The target is a glutaredoxin-like protein from Actinomycetes. The site of interest is the face of a helix and its neighboring loop and strands, where hydrophobic side chains lie among positively charged ones.

The target's sequence is: MTDDQDGVVVYWRPMCTFCMKLLTQLRFTDLPYRKVNIWRDPEAAAFVRSVADGNETVPTVTVAGHAMVNPSRKELLAAVREHAPHLLV

The binder is a 120-residue nanobody, which starts as: EVQLVESGGGLVQAGGSLRLSCAASGFTSSIAINDWYRQAPGKQRVVVASIDIEGNTDYSNSVKGRFTISRDNAKNTVYLQMNSLKPEDTAVYYCAATVGVEYDYEPTYWGQGTQVTVSS

A model of the two together, with the target as the first chain:
Amino acid sequence: MTDDQDGVVVYWRPMCTFCMKLLTQLRFTDLPYRKVNIWRDPEAAAFVRSVADGNETVPTVTVAGHAMVNPSRKELLAAVREHAPHLLV
Amino acid sequence: EVQLVESGGGLVQAGGSLRLSCAASGFTSSIAINDWYRQAPGKQRVVVASIDIEGNTDYSNSVKGRFTISRDNAKNTVYLQMNSLKPEDTAVYYCAATVGVEYDYEPTYWGQGTQVTVSS
């Protein structure tokens, strides 16, 4: 299980319109997060397949290890409030 | 050659309005994201507004409700309508473009900037 114990990780790839939308939206929040390009990280790609029904569906986001496939900004922030509220300052 | 050219800056009294334009030329791929950034003297360049290829917009808290980003695809031009201007809006304003879904979804091209000065 690949997770970040107390943070937000955004799994993305080039040429992904939904990734672009989410990452652009996150620039206007104060939320700290890391980005992982699954095209350059085979272990990350395998992780995404394990949570997205065998597909490399991106964006996939983990919040304190809890995975969401293609979440909206609203869904992501709700997960942060639930699982990693310390990131909301 | 790819260019972003800002215009419309100037000196304006507090409470006034300005409309900035960013004309894009030389692009062979669609622009996926357009942004406006600003840099006040002695401070970091920060994003103030963005518009994506679907027309979704976002704004920093400091300008929300006062600034409006828009795009005219026929003219390859992005605008920033700035209303209710305050002295703290004084900065060099830069337009930026992200082409396609290239590298990290960060701006690929930048304009040279246009000065906005808001007097009290």

Residues are numbered sequentially along each chain, without an antibody numbering scheme. All structures and binding effects here are computed, and would need confirming by experiment. Each variant is made from the best design so far and compared with it.

## D35E and Y105F

The binder's Asp35, in CDR1, forms a salt bridge with target Arg27. Its Tyr105, in CDR3, lies against target Trp12, Cys19, Met20 and Leu23 and hydrogen-bonds to the backbone of Arg13 and Cys16. Gain, loss or no change from D35E with Y105F?

No real change is predicted, so the start stays. Glu35 keeps the salt bridge, while Phe105 retains most of the hydrophobic contacts and makes a backbone hydrogen bond to target Arg27. Preserving the charge and the ring seems sufficient.

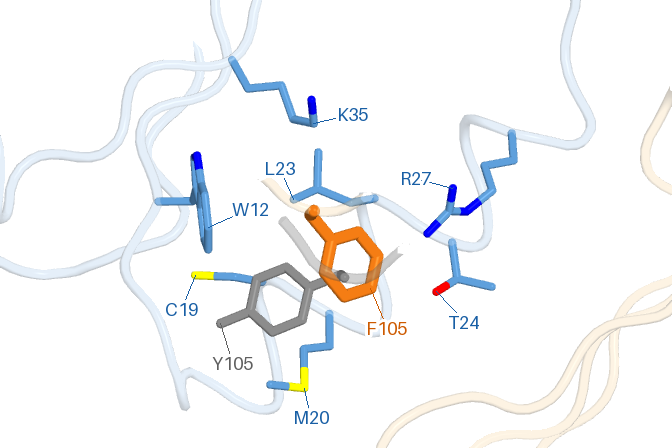
Y105F near target Trp12, Met20 and Leu23, with the old side chain gray, the new one orange and target residues blue. The close-ups each come from a single predicted structure, whose polar contacts are dashed; the description keeps to bonds found in a majority of the models.

## D104Y and Y105N

Next to Tyr105, the binder's Asp104 touches target Trp12 and makes a backbone hydrogen bond to Lys35. Would D104Y with Y105N make the complex more or less stable?

Less stable, by prediction, and no reliable pose emerges. Removing the ring at 105 from its hydrophobic patch may be costly, though either substitution could be responsible.

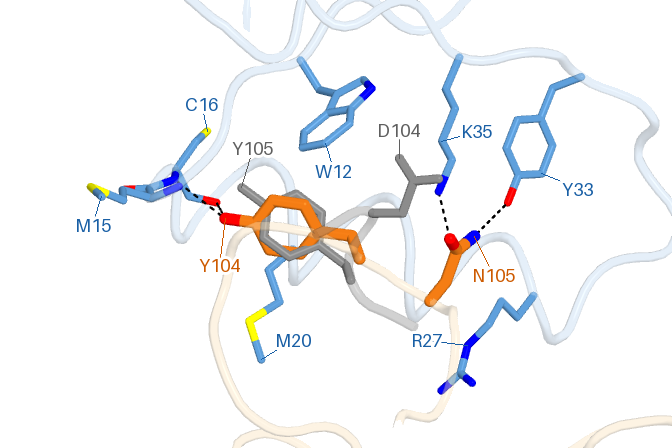
D104Y and Y105N, with target Trp12, Met20 and Lys35.

## S50K and Y59W

In the binder's CDR2, Ser50 rests against target Phe28, which Tyr59 only grazes. How is binding affected by S50K with Y59W?

Negatively, the model suggests, and the binder's placement is uncertain. A long, positive lysine may fit poorly near target Phe28 and Arg27, but the tryptophan adds bulk too.

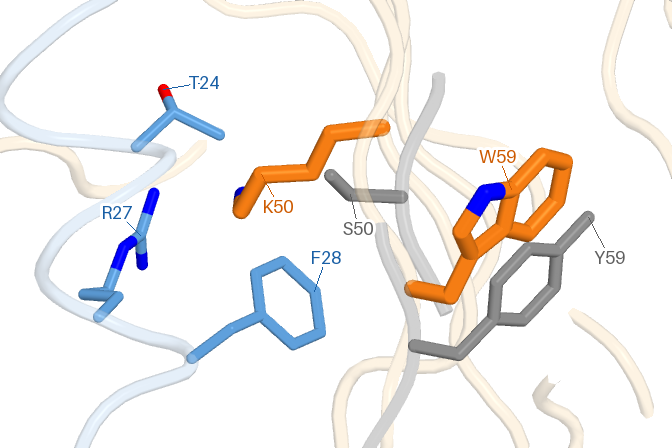
S50K and Y59W, with target Thr24, Arg27 and Phe28.

## A32N and E106W

The binder's Ala32, in CDR1, brushes target Met20, and its Glu106, in CDR3, pairs with target Lys35. Do A32N and E106W bring a gain, a loss or no change?

Essentially no computed change. Asn32 has no lasting contact, while Trp106 trades the salt bridge for packing against target Met20 and Leu23, perhaps an even exchange. Neither is kept.

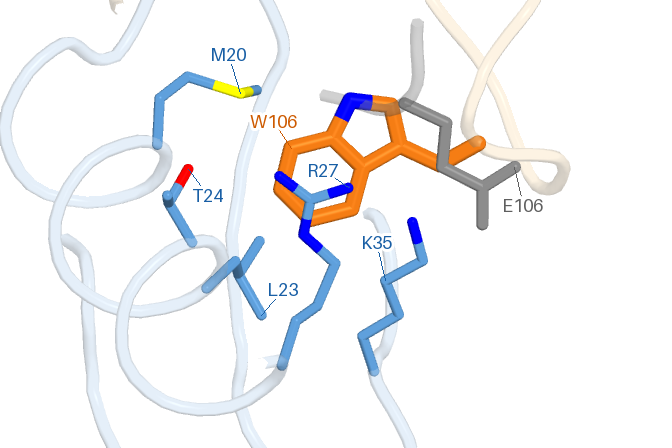
E106W, with target Met20, Leu23 and Lys35.

## E106W alone

If only E106W went into the binder, removing that salt bridge to target Lys35, would the complex be more or less stable?

Less stable in the prediction, with no dependable pose. Tryptophan is apparently an unreliable replacement for the charge pair. The contacts don't explain why it fares better alongside A32N.

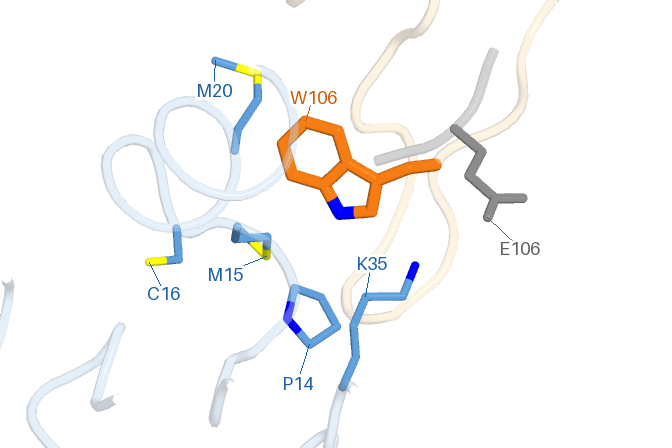
E106W laid onto the earlier design's pose, near target Met15, Met20 and Lys35.

## D58Y

The binder's Asp58, in CDR2, touches target Phe28 and forms a salt bridge with Arg73. What does D58Y do to binding?

Predicted binding improves greatly, making this the best design so far. Tyr58 lies along the target helix against Thr24, Gln25 and Phe28, and that broad contact probably outweighs the lost salt bridge.

Elsewhere, binder Asp52 and Ile53 now reach target Met20, and binder Thr98 replaces Tyr37 as a hydrogen-bond partner of target Arg27. Binder Tyr105 loses its bond to target Arg13.

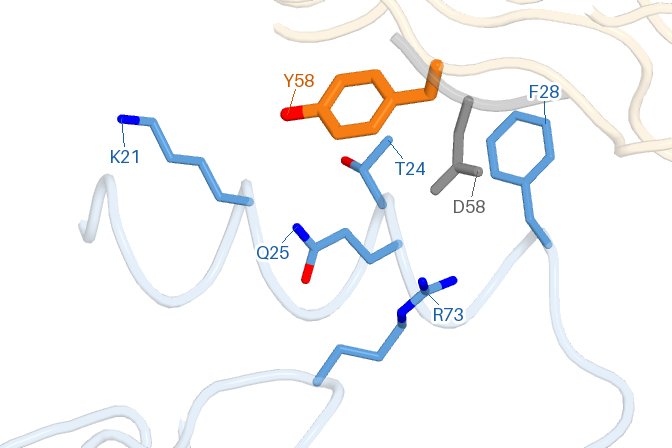
D58Y, with target Thr24, Gln25, Phe28 and Arg73.

## S50M and P107E

Binder Ser50 sits against target Phe28, and CDR3's Pro107 against target Arg27. Gain, loss or no change from S50M with P107E?

A large predicted loss, with no clear pose. Methionine may crowd the space that serine occupies, and replacing proline may loosen CDR3.

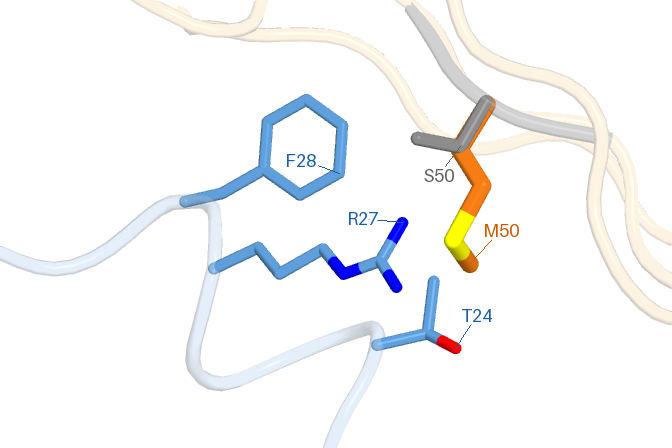
S50M laid onto the earlier design's pose, beside target Thr24, Arg27 and Phe28.

## Y58T

The binder's new Tyr58 spans target Thr24, Gln25 and Phe28. Would Y58T leave the complex more or less stable?

Less stable, as modelled. Thr58 reaches only Phe28 on the target, although binder Tyr105 regains its bond to target Arg13. Like aspartate, threonine seems too small to cover this stretch of helix.

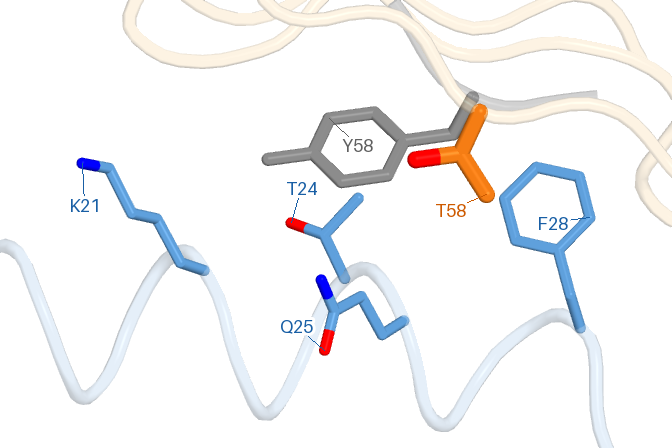
Y58T, with target Thr24, Gln25 and Phe28.

## S50M and E106G

Binder Ser50 contacts target Phe28, while binder Glu106 lies against target Lys35 and pairs with its charge. How is binding affected by S50M with E106G?

It is predicted to suffer badly, and the pose is unresolved. Crowding at 50 is again plausible, but glycine also removes a salt bridge and makes CDR3 more flexible.

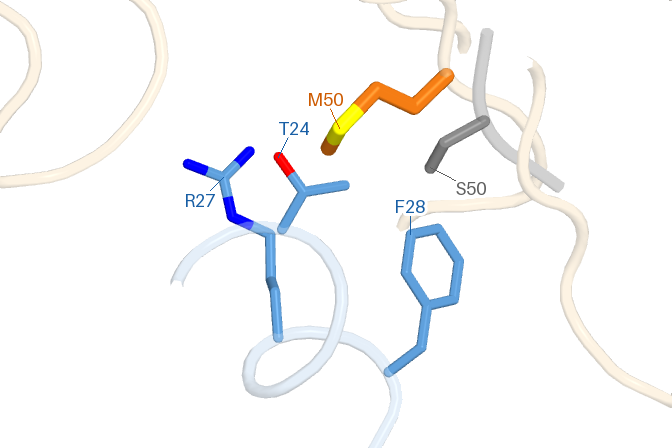
S50M, with target Thr24, Arg27 and Phe28.

## E54F and Y105R

The binder's Glu54, in CDR2, forms a salt bridge with target Lys21. Its Tyr105 covers target Trp12, Met20 and Leu23, with hydrogen bonds to Cys16 and Arg27. Is E54F with Y105R a gain, a loss or neither?

A computed gain, and both are carried forward. The pose shifts: Phe54 meets target Thr17 and Met20, while Arg105 lies against target Tyr33, hydrogen-bonds to the backbone of Leu26, Thr29 and Leu31, and keeps the backbone bond to Arg27.

Binder Tyr103 now contacts target Trp12 and binder Glu102 bonds to target Lys35, taking over from the binder's Asp104. Arginine likely suits the backbone carbonyls exposed at the helix's end, though neither substitution can be credited alone.

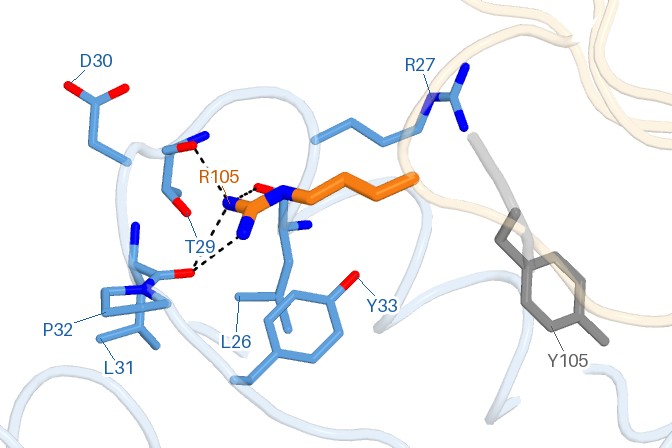
Y105R, with the old binder laid onto the new pose, near target Leu26, Thr29, Leu31 and Tyr33.

## F54V and Y59M

Binder Phe54 rests on target Thr17 and Met20, while binder Tyr59 skims target Phe28. With F54V and Y59M, would the complex be more or less stable?

More stable by prediction, so this becomes the best design so far. Val54 and Met59 make only glancing contact with those same partners, which doesn't explain the gain. The effect may be indirect: framework Val47 now touches target Arg27, and binder Glu102 switches its salt bridge from target Arg40 to Lys35.

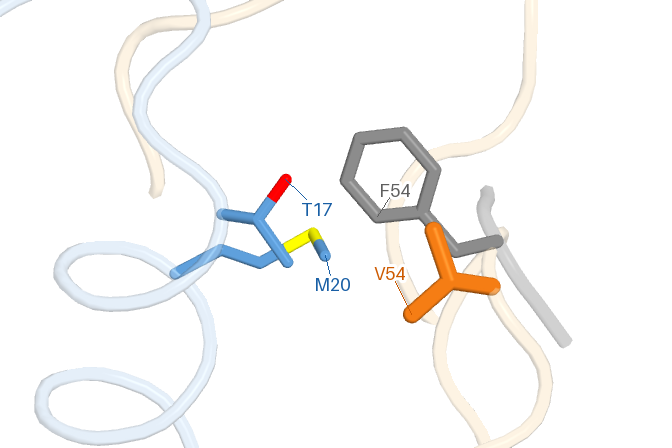
F54V, with target Thr17 and Met20.

## M59F and E102Q

Binder Met59 hardly reaches target Phe28. Binder Glu102 lies against target Trp12 and holds Lys35 through both a salt bridge and a backbone hydrogen bond. How does binding respond to M59F with E102Q?

Hardly at all in the model, and neither is kept. Phe59 remains peripheral, and Gln102 loses only the salt bridge, suggesting that this charge is dispensable.

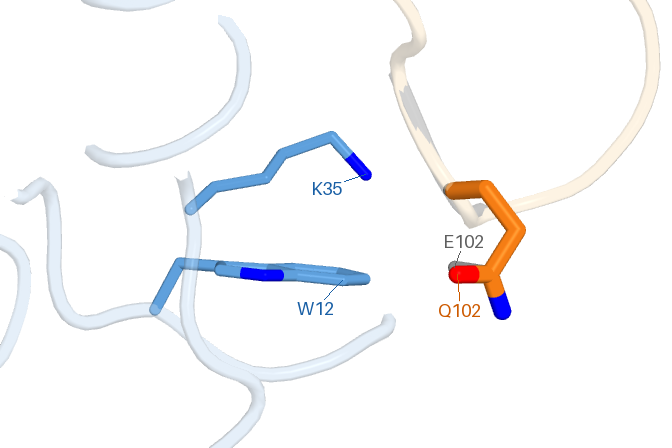
E102Q, with target Trp12 and Lys35.

## S50T and Y103D

Binder Ser50 touches target Phe28. In CDR3, Tyr103 now covers target Trp12, Met20 and Leu23 and hydrogen-bonds to the backbone of Met15. Gain, loss or no change from S50T with Y103D?

A large loss is predicted, without a trustworthy pose. Putting a short, charged side chain on a hydrophobic patch is a likely cause, although threonine's extra methyl group may contribute.

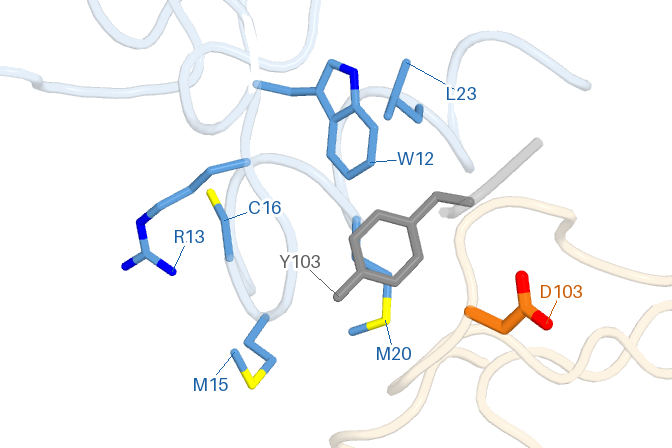
Y103D laid onto the earlier design's pose, near target Trp12, Met20 and Leu23.

## D35Y and R105Q

Binder Asp35 pairs with target Arg27, and binder Arg105 bonds to the backbone where the target helix ends. Would D35Y with R105Q make the complex more or less stable?

Much less stable, according to the model, which cannot place the binder confidently. Tyrosine cannot form the salt bridge, and glutamine has less reach and fewer hydrogen-bond donors than arginine. Either could account for the result.

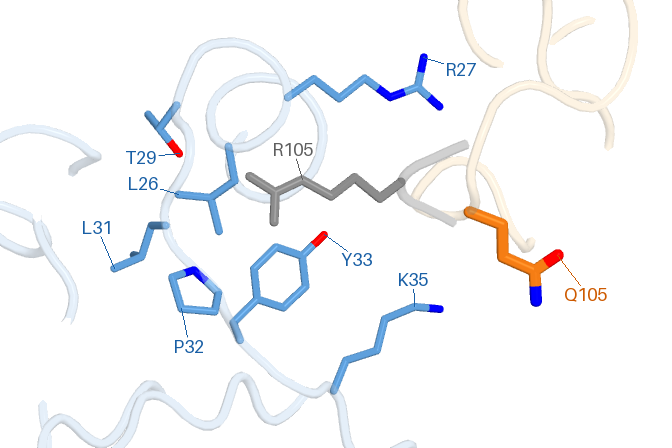
R105Q laid onto the earlier design's pose, near target Leu26, Thr29 and Leu31.

## Y58F and M59Y

Binder Tyr58 now stretches across target Lys21, Thr24, Gln25 and Phe28, while its neighbor Met59 just grazes Phe28. How is binding affected by Y58F with M59Y?

It isn't, really, as far as the prediction goes, and the design stays as it is. Phe58 keeps the same partners, and binder Ile33 picks up target Met20. The ring at 58 appears to matter more than its hydroxyl.

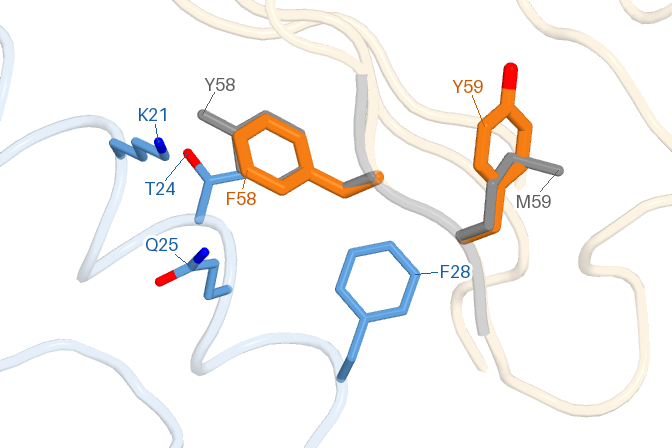
Y58F and M59Y, with target Lys21, Thr24, Gln25 and Phe28.

## T98N and Y103F

In the binder's CDR3, Thr98 hydrogen-bonds to target Arg27, and Tyr103 bonds to target Met15 from the hydrophobic patch. Do T98N and Y103F give a gain, a loss or no change?

A predicted loss. Asn98 keeps its bond and Phe103 its packing, but the bond to Met15 disappears, as does binder Val47's contact with target Arg27. The missing hydroxyl is a plausible cause, though T98N may share responsibility.

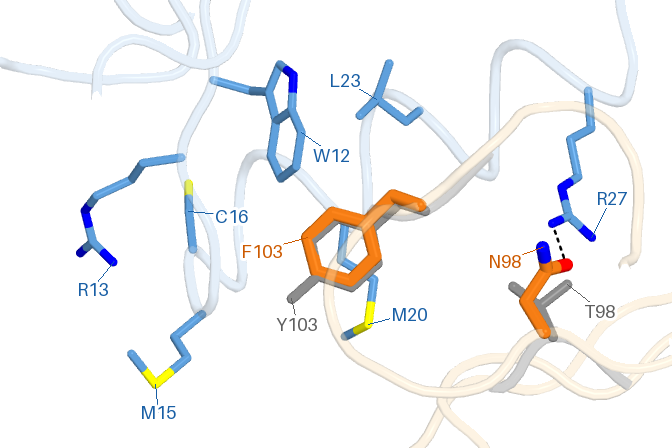
T98N and Y103F, with target Trp12, Met15, Met20 and Arg27.

## E102M

Binder Glu102 contacts target Trp12 and pairs with Lys35. If E102M went in, would the complex be more or less stable?

About equally stable, as computed, so glutamate stays. Met102 preserves the Trp12 contact and the backbone bond to Lys35. As with glutamine, losing the charge seems to cost little.

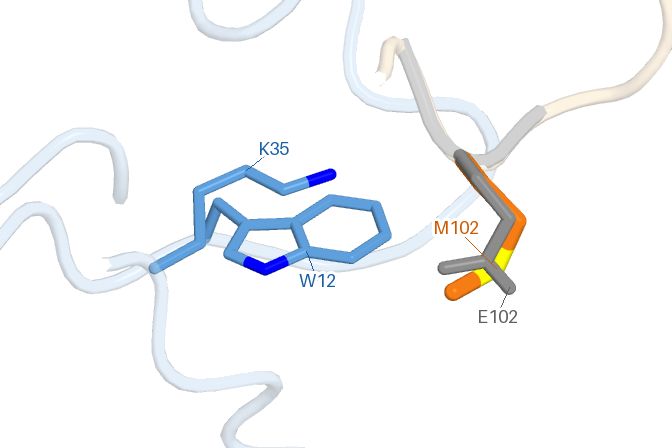
E102M, with target Trp12 and Lys35.

## A32D and Y103D

Binder Ala32 lightly touches target Met20, and binder Tyr103 covers target Trp12, Met20 and Leu23. What happens to binding with A32D and Y103D?

It drops sharply in the prediction, leaving no settled pose. Both variants containing Y103D fare badly, which points to the hydrophobic patch disfavoring aspartate, although neither tests it alone.

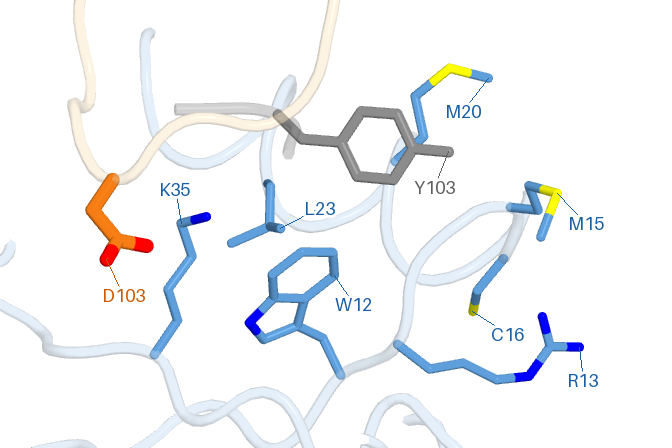
Y103D laid onto the earlier design's pose, with target Trp12, Met15, Met20 and Leu23.

## I33V

The binder's Ile33, in CDR1, leans on target Thr24 and Arg27. Gain, loss or no change from I33V?

No appreciable change is predicted, and isoleucine stays. The smaller Val33 only brushes target Met20, Thr24 and Arg27, so close packing here probably adds little.

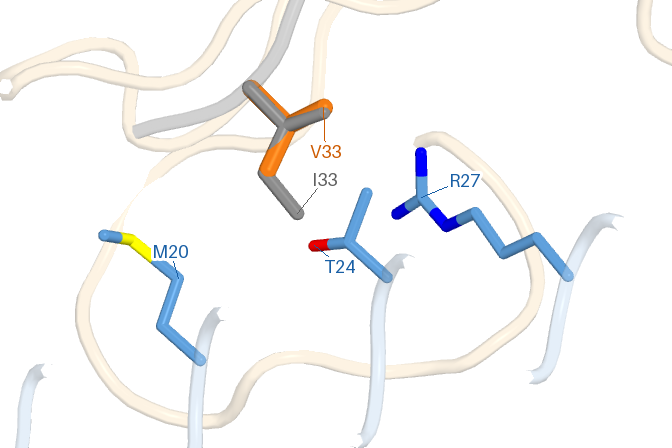
I33V, with target Met20, Thr24 and Arg27.

## What this target favors

The best design overall carries E54V, D58Y, Y59M and Y105R. It is predicted to bind far better than the start, with a confidently modelled interface.

Its sequence is: EVQLVESGGGLVQAGGSLRLSCAASGFTSSIAINDWYRQAPGKQRVVVASIDIVGNTYMSNSVKGRFTISRDNAKNTVYLQMNSLKPEDTAVYYCAATVGVEYDREPTYWGQGTQVTVSS

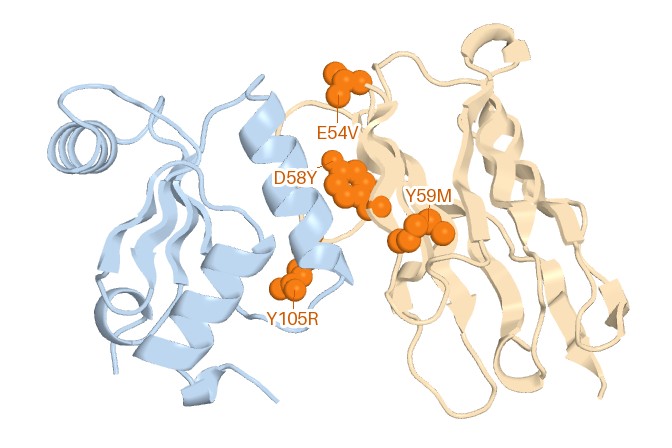
The whole final complex, with the target pale blue, the binder pale orange and side chains that differ from the start as orange spheres.

The predictions favor a binder with two aromatic anchors. The best supported is at 58, where tyrosine or phenylalanine spans the target helix from Lys21 to Phe28. The other covers target Trp12, Met20 and Leu23. In the final pose this is binder Tyr103, whose hydroxyl also reaches the target backbone.

Around these rings, the favored design places Asp35 and Thr98 against target Arg27, and Arg105 against the backbone at the helix's end. Binder positions 33, 59 and 102 appear more forgiving, and valine serves at 54 without a salt bridge.

The predictions argue against short polar side chains at binder position 58 and, from paired substitutions only, against aspartate at 103 or giving up Asp35 and Arg105 together. They also favor keeping Glu106, and leaving a small serine at 50 beside target Phe28, since every variant that enlarges it fares worse, though always with a second substitution present.